Client: The target is ferrous iron transport protein A from Bacillota.

Target sequence: MEGAKMPLRMAPLGEEVEIRRLAADEKVKRHLENLGLAVGQRVTVLSAEGGAVILRVKDGRMALDRQMSAGIFI

Starting antibody Fv, numbered sequentially along each chain: VH: EVTLKESGPALVKPTQTLTLTCTFSGFSGDPSKIKAGWIRQPPGKALEWLANILRKDKKIYNPSLKNRLTISKDTSKNQVVLTMTNMDPVDTATYYCARIFFKLLDVWGQGTMVTVSS VL: DIQMTQSPSSLSASVGDRVTITCLASEDIDLLIAWYQQKPGKAPKLLIYANKFLFSGVPSRFSGSGSGTDYTLTISSLQPEDFATYYCQQDYNGIITFGGGTKVEIK

In silico complex, binder last:
Amino acid sequence: MEGAKMPLRMAPLGEEVEIRRLAADEKVKRHLENLGLAVGQRVTVLSAEGGAVILRVKDGRMALDRQMSAGIFI
Amino acid sequence: EVTLKESGPALVKPTQTLTLTCTFSGFSGDPSKIKAGWIRQPPGKALEWLANILRKDKKIYNPSLKNRLTISKDTSKNQVVLTMTNMDPVDTATYYCARIFFKLLDVWGQGTMVTVSS
Amino acid sequence: DIQMTQSPSSLSASVGDRVTITCLASEDIDLLIAWYQQKPGKAPKLLIYANKFLFSGVPSRFSGSGSGTDYTLTISSLQPEDFATYYCQQDYNGIITFGGGTKVEIK
Repeated sequence: MEGAKMPLRMAPLGEEVEIRRLAADEKVKRHLENLGLAVGQRVTVLSAEGGAVILRVKDGRMALDRQMSAGIFI
Repeated sequence: EVTLKESGPALVKPTQTLTLTCTFSGFSGDPSKIKAGWIRQPPGKALEWLANILRKDKKIYNPSLKNRLTISKDTSKNQVVLTMTNMDPVDTATYYCARIFFKLLDVWGQGTMVTVSS
Repeated sequence: DIQMTQSPSSLSASVGDRVTITCLASEDIDLLIAWYQQKPGKAPKLLIYANKFLFSGVPSRFSGSGSGTDYTLTISSLQPEDFATYYCQQDYNGIITFGGGTKVEIK
């Protein structure tokens, strides 16, 4: 199954998915990578409200605003 | 290439239970990871979603029909099964199965026409 | 349930016309809309997902736009193969609903 063009907000809640592409300007991309959200990282979407996304990553949970979540593809 | 095919009776009497089977072909992954939905379309009318079966056997039903619907997987046969009880002539429609990819119905079966008539 | 009100229910257009089809959701669906094309006797085919992304093999004359509750499918230059019925679909909360469909006919 090919998911490289699927936005993160399309992830089924509670299912682990893999980040396949970061489509953002270099500043946002670097910020996402510093948070541990690089290509190849597996994440679980716990909620998605108003474009904001709460993720489970191996080490914990984090919240992404609409701008940051919009650049993540799975 | 994944393809889906619906099978089941073409004619059902009122009050009987309809059982439809969706068979996945060309699927090379783990059959337990199959996600599928059922959608119907009465002649000349709009699409109506019926039920989804997701990973870990999670099931979601159209709330208006949930008391009549059961969806299940038979992973040994690459099949998804829909059962609909107490059929009525208003349930006459083409019934489709579709593969769920994320939140999308990306591959559809050709559909099977089910007529409910006394 | 989130209702999808699709308009118009039908339209007639000529090859080369710009066509727009609208879906109004009863609640904010946060861009979680898909568009399908269906020809007579055939199953629907996915065109657009997540509001603006074209599914594989879909021509660039198809585009989606909108936000919140208001969404639009546009065909920039109608082609003979585009005469079909179009449906919007939302899956914001796991309960799928479709619009009532828009039949695009040749004039």

Consultant: All structures and binding outcomes here are computed predictions, not laboratory measurements.

Client: Is VH K103R, in CDR-H3, harmful or helpful?

Consultant: Helpful, according to the prediction. The lysine touches only target Met10. Arginine keeps that contact, extends along target Ala11 and Pro12, and hydrogen-bonds to the backbone of target Arg9. Its longer reach and broad guanidinium group probably suit this stretch. This candidate becomes the incumbent, the design that further replacements build on.

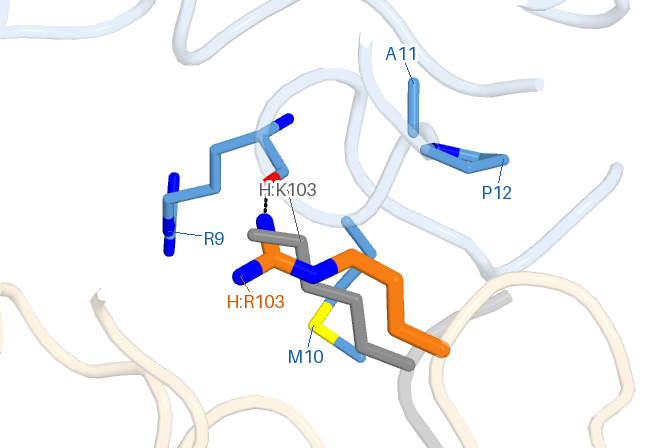
VH K103R, with the old side chain gray, the new one orange, and target Arg9, Met10, Ala11 and Pro12 blue. Dashes in these pictures mark polar contacts in a single prediction; a bond that most other predictions lack is treated as absent in the text.

Client: Could VH F102I with VL F53Y cost the binder some of its grip?

Consultant: Yes, the predicted grip loosens, so the incumbent stays. In CDR-H3, VH Phe102 rests against target Met6, Pro12 and Ile74. Isoleucine no longer reaches Ile74, and nearby VH Leu104 loses target Met10. In CDR-L2, VL Tyr53 preserves phenylalanine's contacts with target Pro7 and Phe73. That points toward the smaller VH side chain, though the replacements aren't separated here.

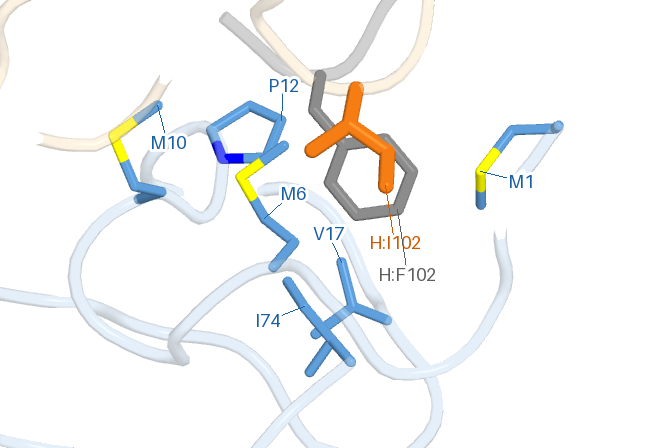
VH F102I among target residues including Met6, Met10, Pro12 and Ile74.

Client: Assuming VH R103T/L104H with VL F53S were built, would it beat the incumbent?

Consultant: Probably not; it is predicted to fall far short. No reliable binding arrangement emerges, so the new contacts are unknown. Threonine lacks the reach of VH Arg103, histidine brings polarity where VH Leu104 meets target Met6 and Met10, and serine removes the VL Phe53 ring. Any of these could undermine the packing.

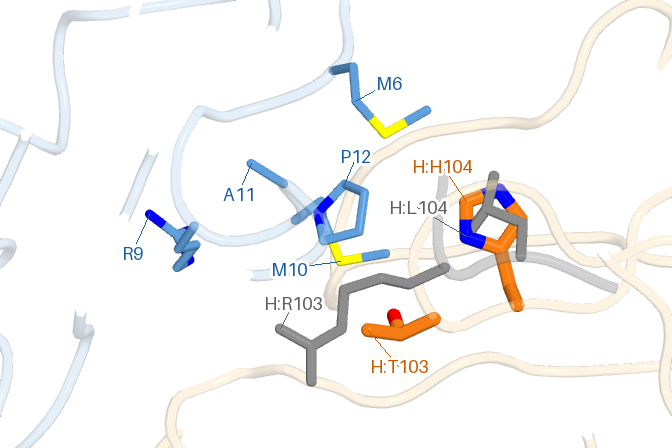
VH R103T/L104H overlaid on the incumbent's pose, beside target Met6 and Arg9 through Pro12.

Client: Can you tell me whether VH F101I/F102I with VL L32W damages the interface?

Consultant: Yes, binding likely suffers badly. In the incumbent, VH Phe101 only grazes target Met6, VH Phe102 covers the nonpolar patch, and VL Leu32 in CDR-L1 lies against target Arg9 and Met10. The candidate cannot be placed with confidence. Lost aromatic surface and crowding by tryptophan are both plausible causes.

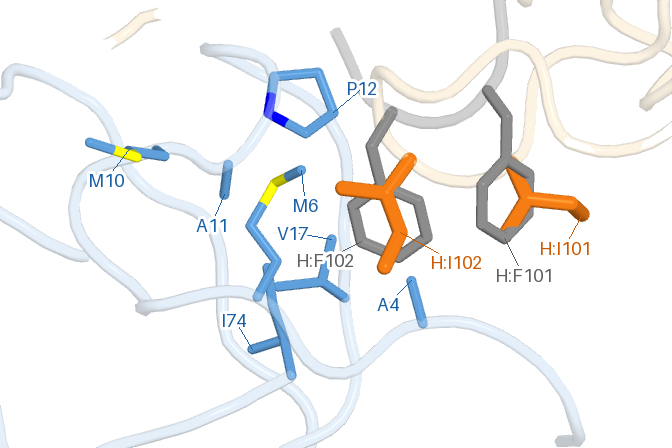
VH F101I/F102I with target residues including Met6, Pro12, Val17 and Ile74.

Client: Does VH L104Y with VL L32Q enhance binding?

Consultant: No, it sharply reduces predicted binding. Both leucines touch target Met10, whose greasy side chain suits nonpolar neighbours. Tyrosine may be too bulky, or glutamine too polar, but without a dependable model of the complex I can't say which.

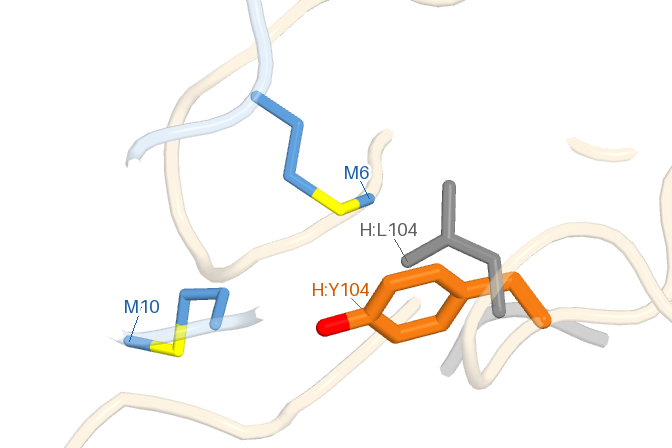
VH L104Y next to target Met6 and Met10.

Client: Relative to the incumbent, would VH K35N be expected to raise or lower binding?

Consultant: Lower it, most likely, and by a lot. VH Lys35 in CDR-H1 forms a salt bridge with target Glu15. Asparagine is shorter and uncharged, and the candidate finds no convincing fit. As the only replacement, it suggests that this charge pair anchors the binder.

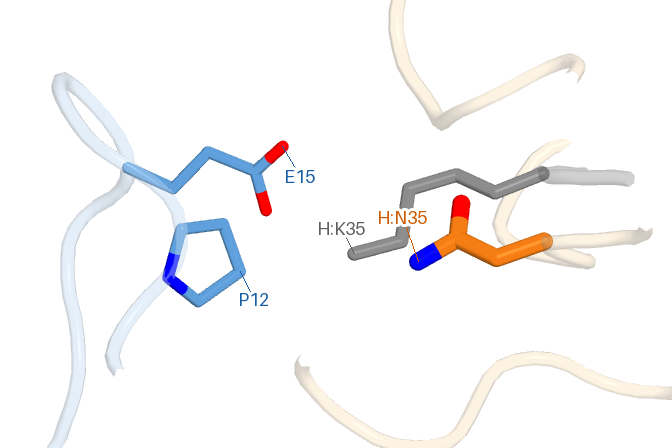
VH K35N near target Pro12 and Glu15.

Client: Is VL Y92R/N93R, in CDR-L3, harmful or helpful?

Consultant: Helpful, the modelling suggests. VL Tyr92 merely brushes target Gly50, and VL Asn93 has no lasting partner. Both arginines form salt bridges with target Glu49, although VL Leu32 loses target Met10. Positive charge beside an acidic residue plausibly explains the gain, but neither arginine can be credited alone. Both join VH Arg103 in the incumbent.

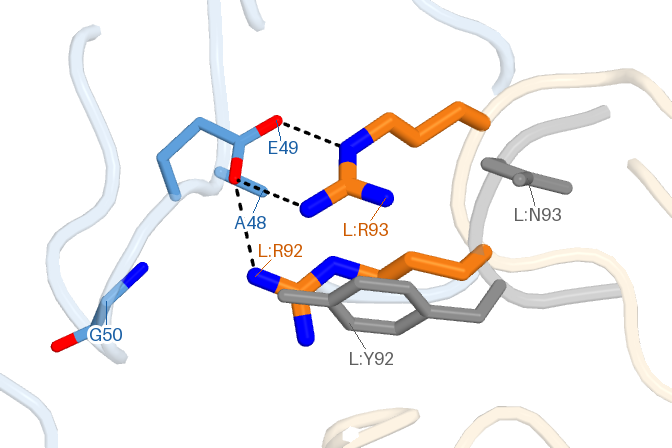
VL Y92R/N93R alongside target Ala48, Glu49 and Gly50.

Client: Could VH K33R/F101Y with VL F53Y loosen the binder's hold?

Consultant: No, the predicted hold stays about as before. VH position 33, in CDR-H1, makes no consistent target contact with either side chain. The tyrosines do what the phenylalanines do: VH Tyr101 meets target Met6, and VL Tyr53 meets target Pro7 and Phe73. The incumbent is retained.

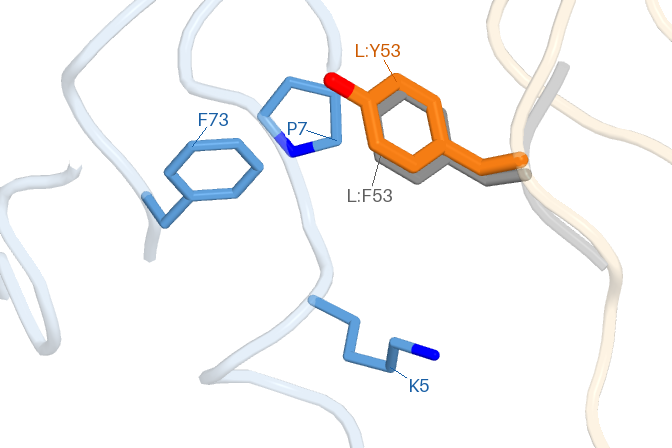
VL F53Y beside target Lys5, Pro7 and Phe73.

Client: If VH R103S with VL D30N/F53L were built, would it outdo the incumbent?

Consultant: Probably not; it is expected to trail far behind, with no trustworthy placement on the target. VL Asp30 in CDR-L1 forms salt bridges with target Arg9 and Arg66, which neutral asparagine cannot reproduce. Serine is much shorter than VH Arg103, and leucine lacks the flat face of VL Phe53. The blame could lie with any or all.

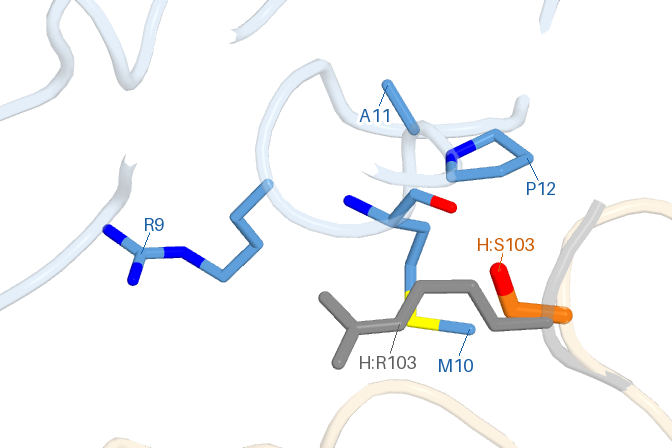
VH R103S superimposed on the incumbent's pose, with target Arg9 through Pro12.

Client: Would you be able to tell me whether VL Y49W damages the interface?

Consultant: Yes, binding likely suffers severely. Although it is a framework residue, VL Tyr49 hydrogen-bonds to the backbone of target Lys5 and leans on target Met6. Tryptophan yields no credible complex, perhaps because it lacks the hydroxyl and needs more room.

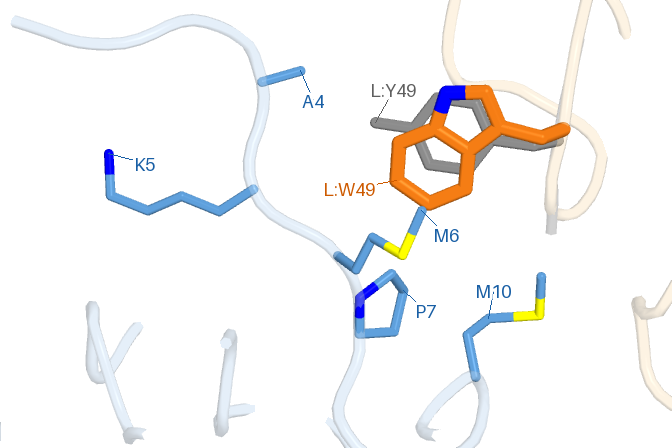
VL Y49W with target Ala4 through Pro7, and Met10.

Client: Does VH R103W improve binding to the target?

Consultant: No, computed binding drops steeply, and the binder's position becomes uncertain. VH Arg103 stretches along target Met10, Ala11 and Pro12 while bonding to the target backbone. A rigid indole probably cannot follow that path, so size alone seems insufficient.

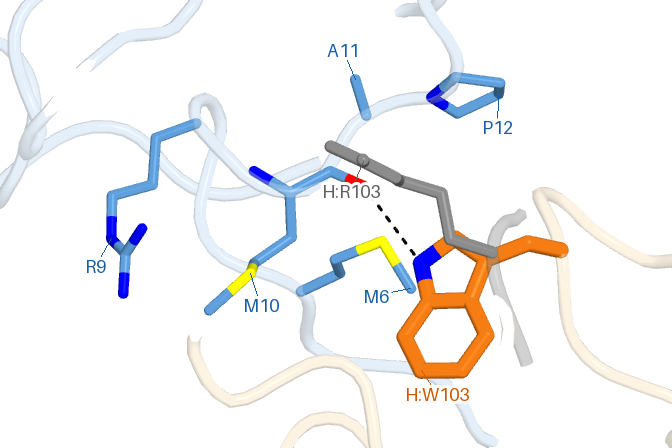
VH R103W near target Met6 and Arg9 through Pro12.

Client: Would VH F101Y with VL F53Y be expected to raise or lower binding?

Consultant: Neither; it would likely leave binding about unchanged. The VH ring still touches target Met6, and the VL ring still touches target Pro7 and Phe73. The hydroxyls seem tolerated without adding anything, which strengthens the suspicion that VH F102I explains the earlier loss alongside VL F53Y. The incumbent stands.

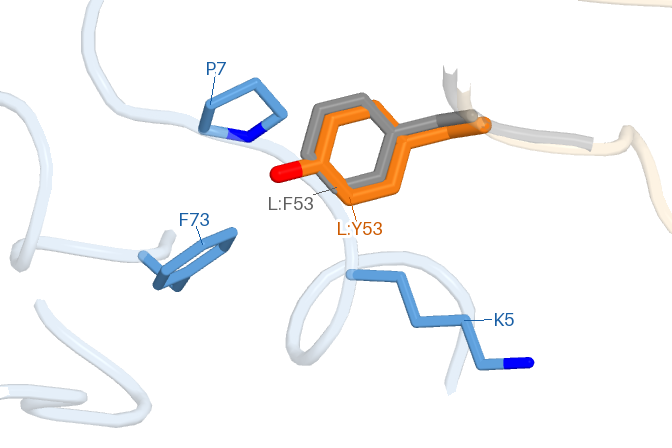
VL F53Y and neighbouring target Lys5, Pro7 and Phe73.

Client: Is VH F101Y/R103K with VL F53Y harmful or helpful?

Consultant: Neither, by the prediction, so nothing carries forward. The tyrosines keep the existing ring contacts. VH Lys103 gives up target Arg9, Ala11 and Pro12, but still touches target Met10 and makes a backbone-to-backbone hydrogen bond with it. VH Phe102 and VL Leu32 also pick up that methionine. These gains may compensate, so arginine's advantage appears to depend on its surroundings.

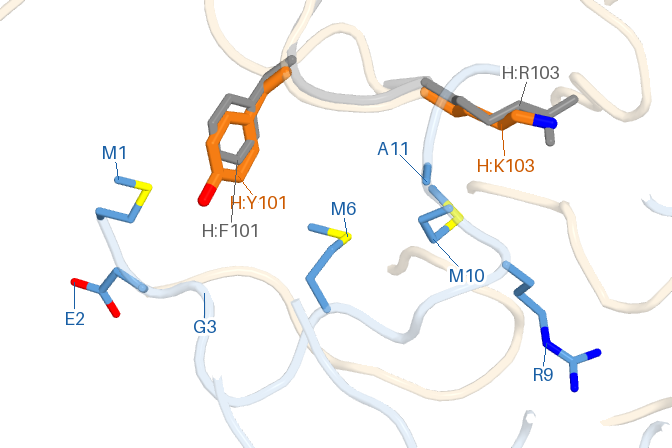
VH F101Y/R103K with target residues including Met6, Arg9, Met10 and Ala11.

Client: Could VL L31F/A50G/F53R cost the binder some grip?

Consultant: Yes, the modelled grip loosens greatly, leaving no clear bound arrangement. In the incumbent, VL Leu31 contacts target Arg9, VL Ala50 sits against target Pro7 and Met10, and VL Phe53 meets target Pro7 and Phe73. Phenylalanine adds bulk to CDR-L1, while in CDR-L2 glycine removes a methyl group and arginine brings charge to a nonpolar patch. Each could contribute.

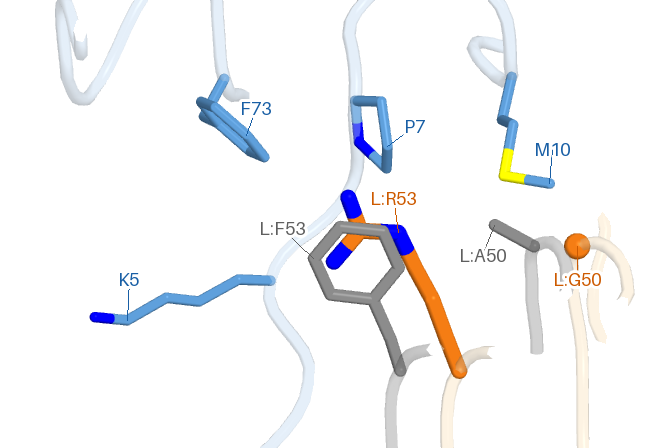
VL A50G/F53R beside target Lys5, Pro7, Met10 and Phe73.

Client: Assuming VH K35W/R55Y were made, would it be predicted to bind better than the incumbent?

Consultant: No; its predicted binding is far weaker. VH Lys35 pairs with target Glu15, and VH Arg55 in CDR-H2 rests against the same glutamate. The aromatic replacements remove both charges, and no secure fit is found. Losing the salt bridge would agree with VH K35N, though added bulk may also matter.

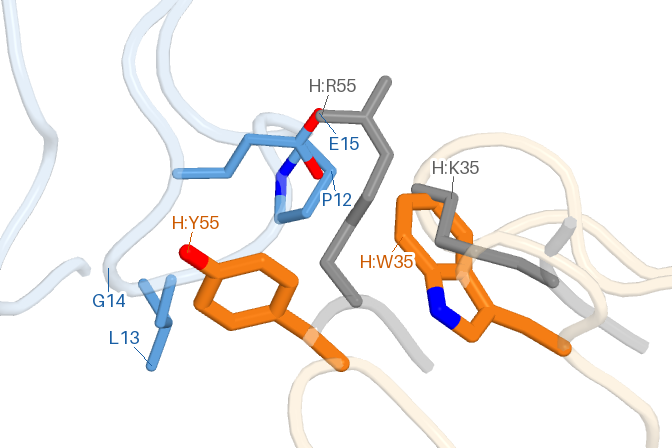
VH K35W/R55Y alongside target Pro12, Leu13, Gly14 and Glu15.

Client: Can you say whether VH R55L/F101Y with VL F55L damages the interface?

Consultant: No, it likely benefits binding. VH Leu55 lies against target Glu15 as arginine does, suggesting that charge is dispensable at this position. VH Tyr101 retains target Met6, and VL position 55, in CDR-L2, has no stable target contact before or after. Meanwhile, VH Phe102 gains target Val17. That extra packing may help, but the contacts don't reveal which replacement is responsible. All three enter the incumbent.

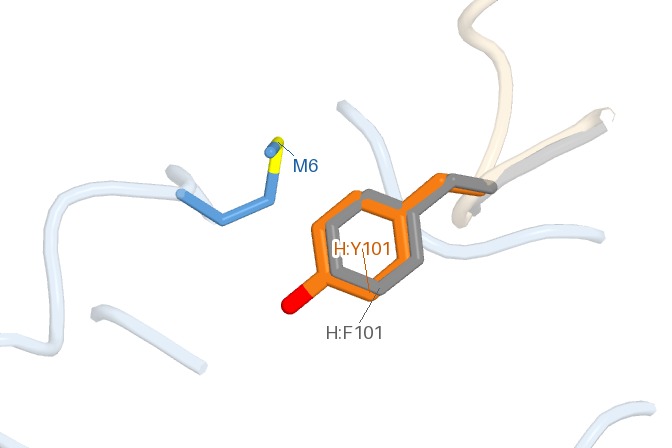
VH F101Y next to target Met6.

Client: Does VH F102G enhance binding?

Consultant: No, it greatly reduces expected binding. VH Phe102 spans target Met6, Pro12, Val17 and Ile74. Glycine has no side chain to cover that hydrophobic surface, which probably explains why the candidate has no well-defined position on the target. The phenylalanine stays.

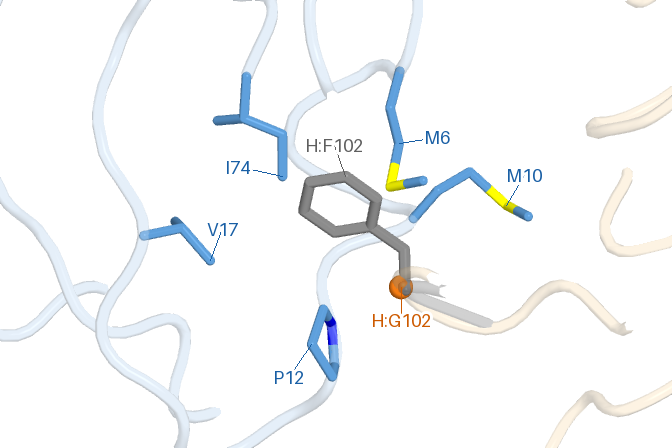
VH F102G amid target Met6, Met10, Pro12, Val17 and Ile74.

Client: Which design is best overall?

Consultant: The one carrying VH R55L/F101Y/K103R and VL F55L/Y92R/N93R. It is predicted to bind far better than the starting Fv, with moderate confidence in its interface.

Its sequence is: VH: EVTLKESGPALVKPTQTLTLTCTFSGFSGDPSKIKAGWIRQPPGKALEWLANILLKDKKIYNPSLKNRLTISKDTSKNQVVLTMTNMDPVDTATYYCARIYFRLLDVWGQGTMVTVSS VL: DIQMTQSPSSLSASVGDRVTITCLASEDIDLLIAWYQQKPGKAPKLLIYANKFLLSGVPSRFSGSGSGTDYTLTISSLQPEDFATYYCQQDRRGIITFGGGTKVEIK

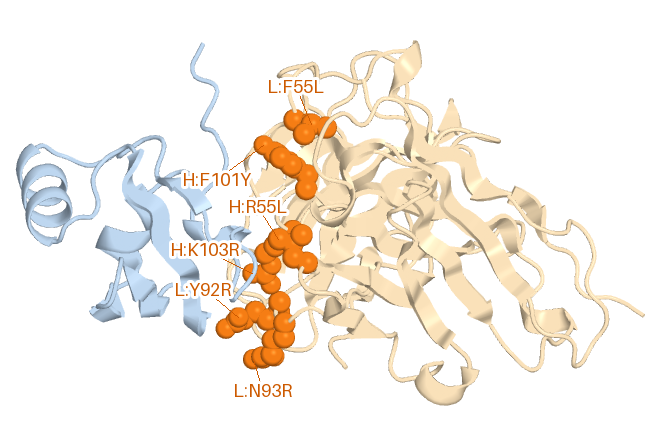
The whole final complex, with the target pale blue, the binder pale orange, and side chains that differ from the start as orange spheres.

Client: What does this target want from a binder?

Consultant: The predictions favor a hydrophobic centre flanked by matched charges. At the centre, they favor phenylalanine at VH 102 over target Met6, Pro12, Val17 and Ile74, and a long, flexible, basic side chain at VH 103. Arginine is preferred there, though lysine keeps pace in one combination. VL Tyr49 supplies a hydrogen bond to the target backbone, while VH 101 and VL 53 accept phenylalanine or tyrosine. VH Leu104 and VL Leu31, Leu32 and Ala50 add packing, but their individual importance is unresolved.

Around that centre, the predictions favor VH Lys35 opposite target Glu15 and, on less direct evidence, VL Asp30 opposite target Arg9 and Arg66. Arginines at VL 92 and 93 help as a pair, although their salt bridges to target Glu49 are not among the final model's contacts.

They argue against shrinking VH Phe102, removing the charge of VH Lys35, or putting tryptophan at VH 103 or VL 49. Combinations that trade several packing residues for small or polar ones also fare poorly.